# Nanobody substitutions at the interface with TFB5

The target is general transcription and DNA repair factor IIH subunit TFB5 from Chlorella.

Target sequence: MVQATHGVLITGDVVLIEFIRSLNEEQPPKERFIIKDLGEKNLFIKDKKVEFVQKKVAEWQQSLRFEPKKDQQQQQQQ

Starting nanobody, numbered sequentially along the chain: QVQLVESGGGLVQAGGSLRLSCAASGRTFFLRAVGWFRQAPGKEREFVAAISALGDSTYYADSVKGRFTISRDNAKNTVYLQMNSLKPEDTAVYYCAAILIPKDPSSPEDYDYWGQGTQVTVSS

A model of the two together, with the target as the first chain:
Amino acid sequence: MVQATHGVLITGDVVLIEFIRSLNEEQPPKERFIIKDLGEKNLFIKDKKVEFVQKKVAEWQQSLRFEPKKDQQQQQQQ
Amino acid sequence: QVQLVESGGGLVQAGGSLRLSCAASGRTFFLRAVGWFRQAPGKEREFVAAISALGDSTYYADSVKGRFTISRDNAKNTVYLQMNSLKPEDTAVYYCAAILIPKDPSSPEDYDYWGQGTQVTVSS
């Protein structure tokens, strides 16, 4: 009997791949999603986790720039 | 998986300066936002300053803006807080904290990892 492993290759720059590795390490062991680490720019991950990873990457990228608080932004705009 | 150790605290006269360091273990510290917080006896922990992952963005409490500067040296796994023009009301234990994906960098409840603190005492 042959079993295939379903996964997706993620390719990105070194910083992005290091973020995804850190995200994986913070998951409980049974929720970890890296099937195979393919070097500094490539990861093979579980296909059912692709949307989760994409969402977390977007959240992390947004957090790289701090926004003023809403009340501070409203005061400045007046 | 991240350990933080603050240093650089001490006793200083009003108007003086100190530089605090937050040294981190872990090769992926540069991916985390870092905040400095302080707590005086009998008071709640108060936000001081934050720096984004990679160091592209900073944010300061109004009470320290223009006097304190947060910076990071990711090659050394260290975040700094340069404190100038110190006042007696700056007296507190100062803590550094880290989080991978901050939602509100000024909220202490968003941070996952905390140092043990370093005492800063500003005499009049």

All structures here are computed models of the nanobody with its target, and every outcome is a prediction rather than a measurement.

## CDR2 and the target segment from Leu64 to Phe66

The first variant places tyrosine at the nanobody's Ala50, a CDR2 residue resting against Phe66 in a target loop. Predicted affinity is much lower than for the starting design, which remains the baseline. Tyr50 only grazes target Pro68, and the nanobody's Ser52 loses its hold on target Leu64 and Phe66. The ring probably needs more room than this site offers.

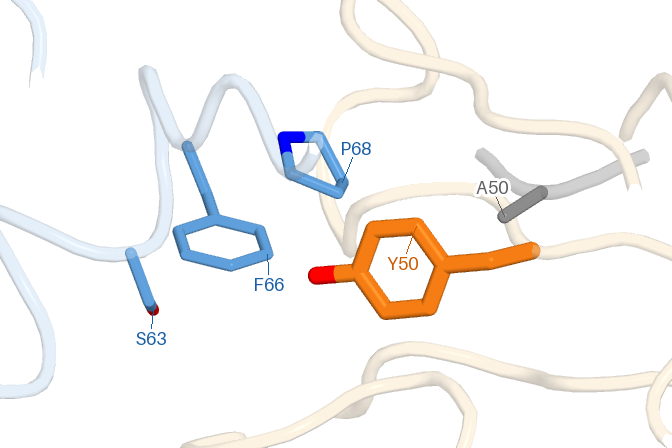
Tyrosine in place of Ala50 near target Ser63, Phe66 and Pro68, with the old side chain in gray, the new one in orange and target residues in blue. Only one of the repeated predictions is pictured each time, with dashes for its possible hydrogen bonds; a bond that most other predictions lack is treated as absent in the text.

Leucine is tested in place of Tyr59, another CDR2 residue lying against target Phe66. Predicted affinity is higher, and this variant becomes the baseline. Leu59 meets the same ring, so the contact evidently needs no aromatic partner. A smaller aliphatic side chain may fit more easily, although the contacts alone do not explain the gain.

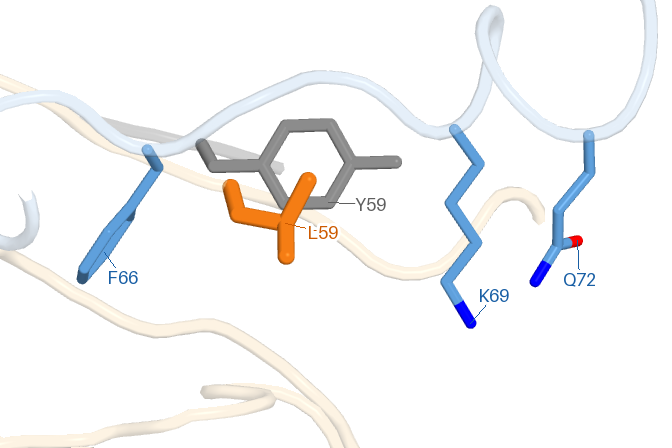
Leucine in place of Tyr59, with target Phe66, Lys69 and Gln72.

The next variant has leucine in place of Gly55, a CDR2 residue with no consistent target contact. The result is a much lower predicted affinity, and the baseline keeps its glycine. The variant cannot be placed reliably on the target, which leaves no contacts from which to infer a cause.

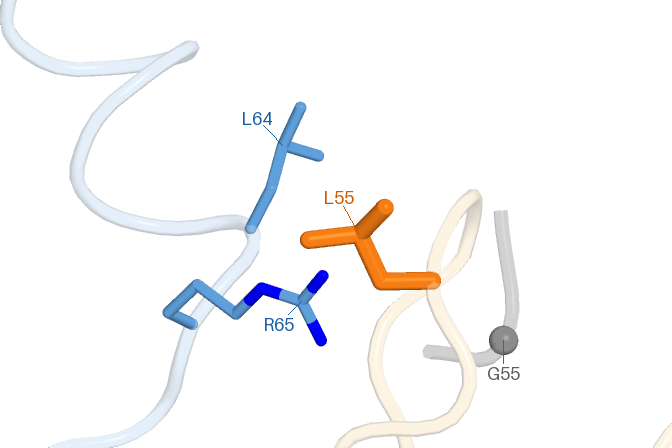
Leucine in place of Gly55, overlaid on the earlier design's pose beside target Leu64 and Arg65.

Ser52 of CDR2 forms a hydrogen bond with the backbone of target Leu64 and nestles against Leu64 and Phe66. With tyrosine in its place, predicted affinity is far lower, and the substitution is dropped. The model gives no dependable binding geometry. Serine holds its hydroxyl close to its own main chain, and the much longer tyrosine is unlikely to reproduce that bond without pushing the partners apart.

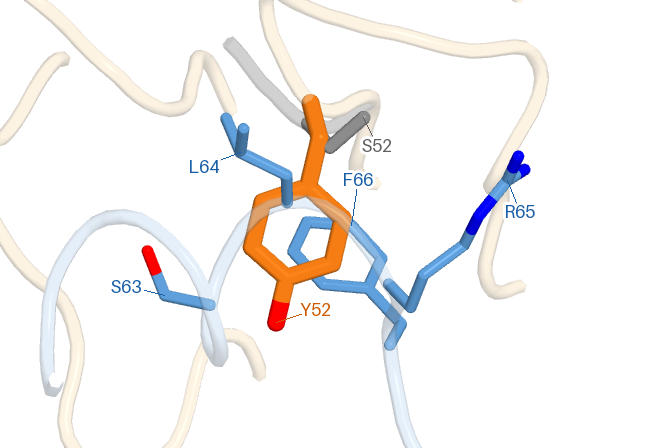
Tyrosine in place of Ser52, overlaid on the earlier design's pose with target Ser63, Leu64, Arg65 and Phe66.

## CDR1 and the helical surface

Valine is introduced in place of Leu31 in CDR1. The leucine sits against target Glu18, Phe19 and Trp60, and its backbone forms a hydrogen bond with Trp60. Predicted affinity is much lower, so Leu31 stays. The variant's position on the target is uncertain. Valine is hydrophobic too, but it is shorter and branches nearer the backbone, so it may fail to fill the space beside the aromatic rings.

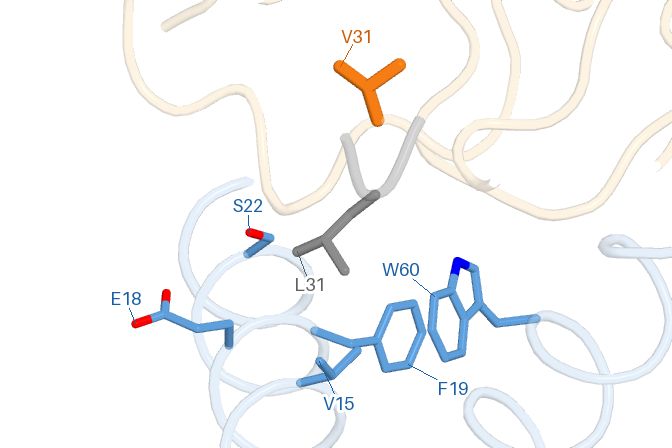
Valine in place of Leu31, overlaid on the earlier design's pose with target Val15, Glu18, Phe19, Ser22 and Trp60.

The neighboring CDR1 residue, Arg32, forms a salt bridge with target Glu26. Tyrosine in place of Arg32 gives a higher predicted affinity and joins Leu59 in the baseline. Tyr32 keeps Glu26 as a partner through a hydrogen bond. Elsewhere, the nanobody's Ala53 comes into contact with target Trp60, while its Ser106 loses a hydrogen bond to target Lys69. Glu26 thus appears not to need a countercharge, and the less flexible tyrosine may help seat the surrounding loops.

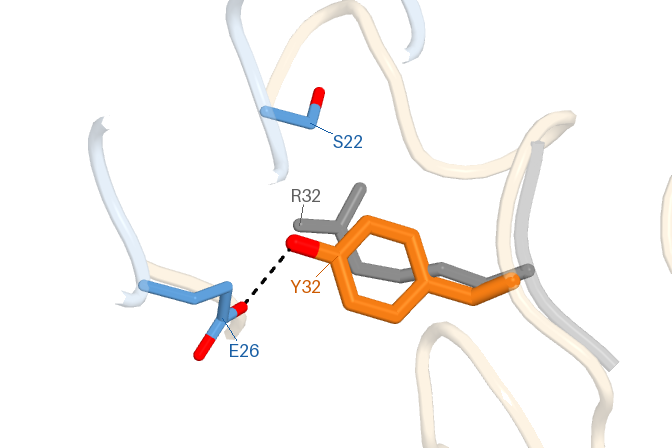
Tyrosine in place of Arg32, with target Ser22 and Glu26.

## CDR2 and CDR3 at the target's aromatic residues

In CDR2, Ser57 lies along target Arg65 and Phe66 and forms a hydrogen bond with the Phe66 backbone. The variant with isoleucine in place of Ser57 has a much lower predicted affinity and is set aside. Ile57 still touches Phe66, but the hydrogen bond and the Arg65 contact disappear. So do the bond from the nanobody's Ser52 to target Leu64 and the contact of its Ala53 with target Trp60. A small polar residue here probably helps align CDR2 with the target backbone.

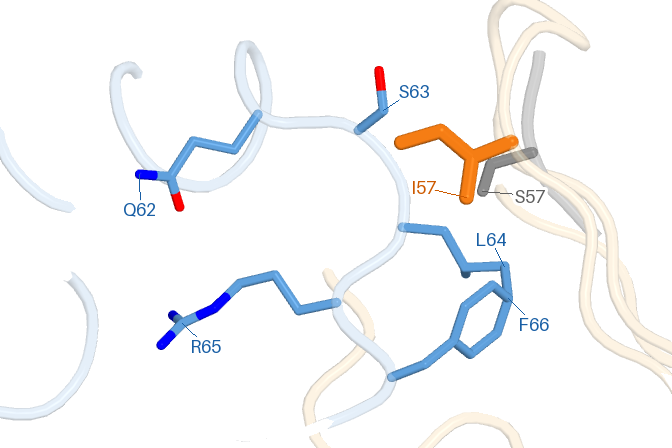
Isoleucine in place of Ser57, with target Gln62, Ser63, Leu64, Arg65 and Phe66.

Tyrosine is next tried in place of Leu100, which in the baseline brings CDR3 against target Phe19, Ser22 and Leu23. Predicted affinity is markedly lower, and the leucine is retained. Tyr100 touches Phe19, Ser22 and Glu26 and forms a hydrogen bond with Ser22, while the nanobody's Leu54 reaches target Val15. However, position 100 no longer meets Leu23, the nanobody's Ile101 separates from target Phe19 and Lys56, and its Pro102 leaves target Ser63. The larger ring seems to gain its contacts by displacing the rest of CDR3.

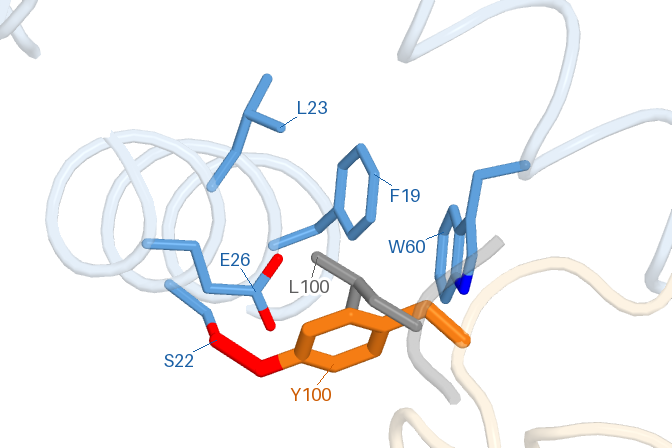
Tyrosine in place of Leu100, with target Phe19, Ser22, Leu23, Glu26 and Trp60.

Another variant returns to the CDR2 contact with target Phe66, using leucine in place of Ala50. The baseline is unchanged, because predicted affinity is far lower. No trustworthy arrangement of the complex emerges. With both an aromatic and an aliphatic replacement disfavored, size is the likeliest constraint at this position.

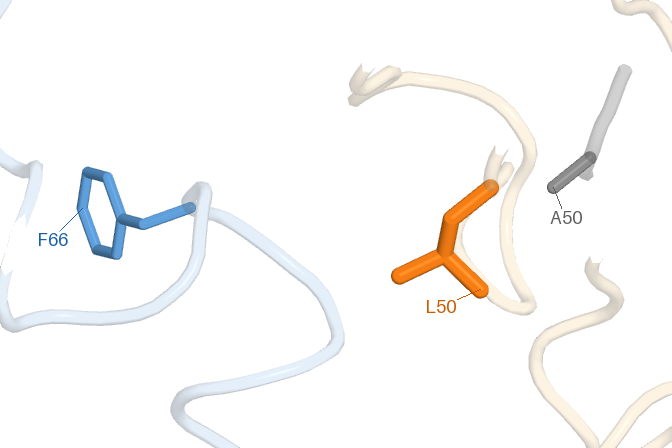
Leucine in place of Ala50, with target Phe66.

Ala53 of CDR2 touches target Trp60 in the current baseline. Phenylalanine in its place makes predicted affinity much lower and is not kept. Phe53 reaches both Trp60 and Leu64, but the nanobody's Leu31 loses its packing and backbone hydrogen bond with Trp60, and its Ser52 loses the bond to the Leu64 backbone. The ring probably wedges into space that these neighbors need for a close approach.

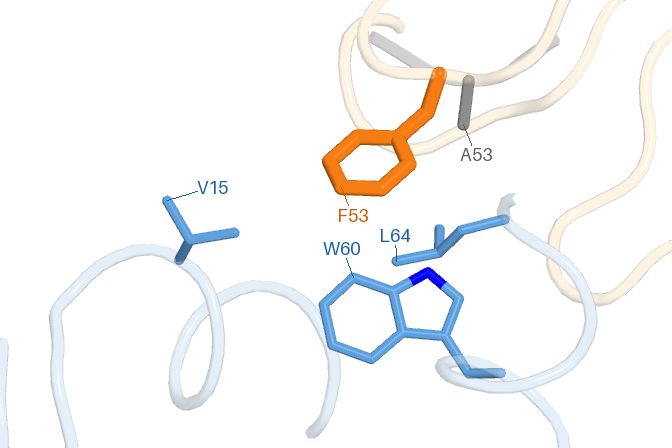
Phenylalanine in place of Ala53, with target Val15, Trp60 and Leu64.

Proline is then placed at Leu59, the CDR2 residue introduced earlier against target Phe66. Predicted affinity is sharply lower, so Leu59 remains. Pro59 still meets Phe66, and the nanobody's Pro102 now does too. Yet Leu31 and Ala53 of the nanobody lose, respectively, a hydrogen bond and a contact with target Trp60, and its Ser52 no longer lies against target Leu64. Proline restricts the backbone and lacks an amide hydrogen, so it may distort the strand supporting CDR2.

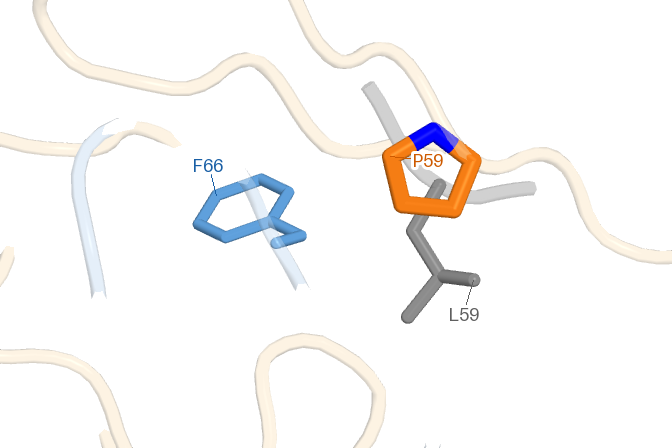
Proline in place of Leu59, with target Phe66.

## CDR3 beside target Glu59

Lys103 of CDR3 has no persistent contact with the target. For leucine in place of Lys103, predicted affinity is much lower, and the lysine stays. Leu103 touches target Glu59, and the nanobody's Leu100 and Pro102 pick up target Glu26 and Phe66, respectively. Meanwhile, its Leu31 loses the hydrogen bond to target Trp60, Ala53 leaves that same residue, and Leu54 leaves target Leu64. The nanobody appears to shift toward its CDR3 side at the expense of the other loops. Losing a positive charge near Glu59 may also contribute.

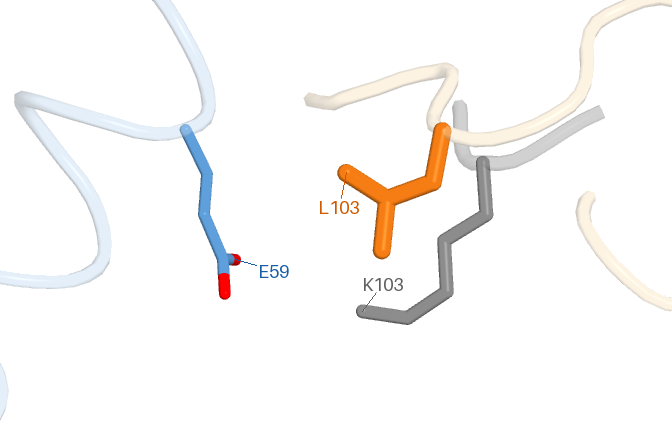
Leucine in place of Lys103, with target Glu59.

Aspartate is tested in place of Ile101, the CDR3 residue that fits among target Phe19, Lys56, Glu59 and Trp60. This variant has a far lower predicted affinity and is discarded. Its binding mode is unresolved. Although Lys56 could offer an opposite charge, a carboxylate would probably be costly to bury beside aromatic rings and Glu59.

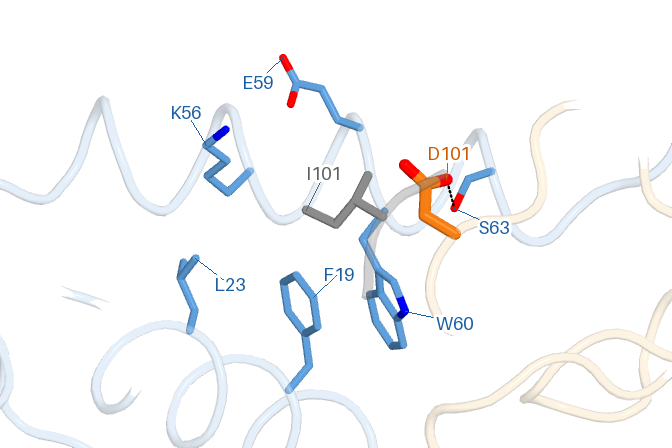
Aspartate in place of Ile101, with target Phe19, Leu23, Lys56, Glu59, Trp60 and Ser63.

## Around target Leu64, Phe66 and Trp60

Leucine in place of Gly55 is tested again, now in a baseline containing Tyr32, where this CDR2 glycine still has no lasting target contact. This time predicted affinity is higher, and Leu55 enters the baseline. It rests against target Leu64, plausibly extending the hydrophobic interface, although the nanobody's Ala53 loses contact with target Trp60. The only sequence difference from the earlier test is tyrosine in place of Arg32. That substitution may create a setting in which Leu55 fits, but the contacts do not show how, and variability in the prediction cannot be excluded.

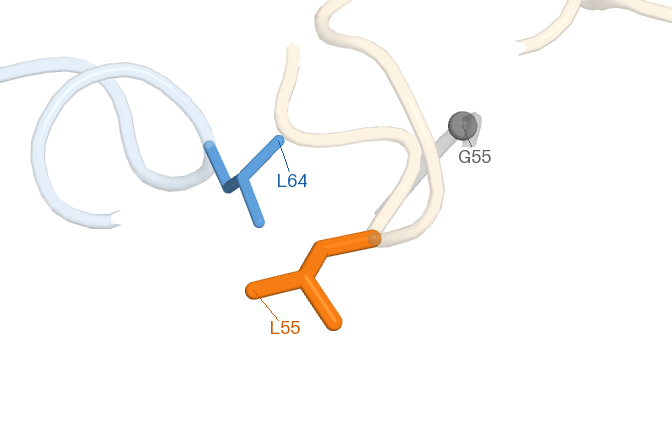
Leucine in place of Gly55 beside target Leu64, with the previous nanobody overlaid on the new pose.

Pro105 of CDR3 lies against target Phe66. With valine in place of Pro105, predicted affinity is essentially unchanged, and the baseline keeps proline. Val105 makes the same contact, suggesting that a compact nonpolar side chain suffices without proline's backbone restraint.

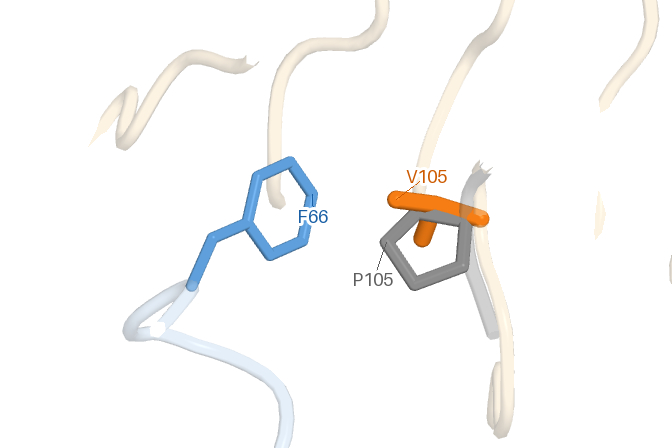
Valine in place of Pro105, with target Phe66.

Glutamate is introduced in place of Leu31, the CDR1 residue that contacts target Glu18, Phe19 and Trp60 and bonds to Trp60 through its backbone. Predicted affinity is much lower, and leucine is kept. Glu31 gives up those contacts for a hydrogen bond to target Ser22, while the nanobody's Thr28 loses its own bond to Ser22 and its Phe30 gains contact with target Glu18. A negative charge probably suits neither the aromatic rings nor Glu18. Together with the valine result, this suggests that the site needs both the hydrophobicity and the reach of leucine.

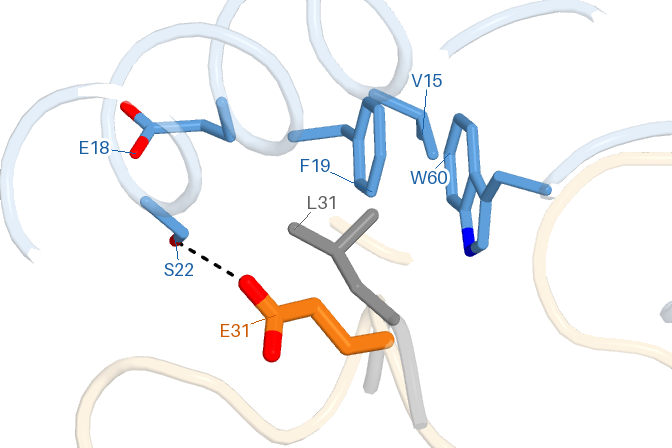
Glutamate in place of Leu31, with target Val15, Glu18, Phe19, Ser22 and Trp60.

## The resulting interface

The best design carries tyrosine in place of Arg32, leucine in place of Gly55 and leucine in place of Tyr59. Its predicted affinity is much higher than that of the starting nanobody, and its interface is modeled with confidence.

Final nanobody sequence: QVQLVESGGGLVQAGGSLRLSCAASGRTFFLYAVGWFRQAPGKEREFVAAISALLDSTLYADSVKGRFTISRDNAKNTVYLQMNSLKPEDTAVYYCAAILIPKDPSSPEDYDYWGQGTQVTVSS

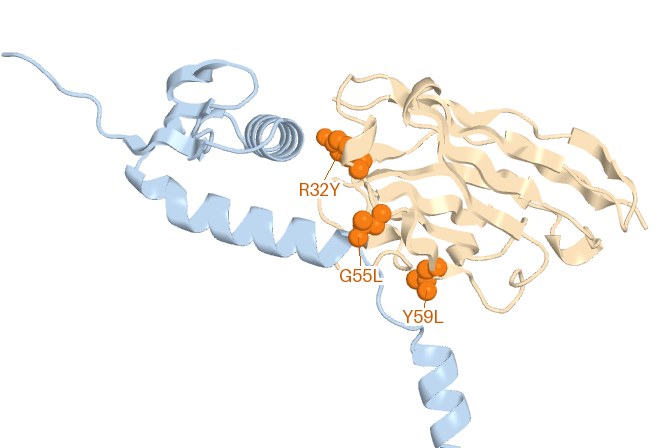
The whole final complex, with the target in pale blue, the nanobody in pale orange and side chains that differ from the start as orange spheres.

On the target's helices, the predictions favor well-fitted aliphatic side chains around Phe19 and Trp60, supplied by the nanobody's Leu31, Leu100 and Ile101. Its Leu54 extends this patch to target Val15 and Leu64, and Leu55 adds to the Leu64 contact, with a benefit seen only alongside Tyr32. At the polar edge, neutral hydrogen-bonding groups serve well: the nanobody's Thr28 engages target Ser22, and its Tyr32 and Tyr113 engage target Glu26. The nanobody's Asp112 remains near Glu26, a possible repulsion that no variant tests.

Along target Leu64 to Phe66, the predictions favor small residues: serines at nanobody positions 52 and 57 to bond with the target backbone, alanine at 50, and proline or valine at 105. Leucine is preferred at nanobody position 59, although it has no steady target contact in the final model.

The predictions disfavor added bulk at nanobody positions 50, 52, 53, 57 and 100, acidic residues at 31 and 101, the shorter valine at 31, proline at 59 and leucine at 103. In these models, a new contact does not compensate for disturbing the central packing or the hydrogen bonds to target Trp60 and the Leu64 and Phe66 backbone.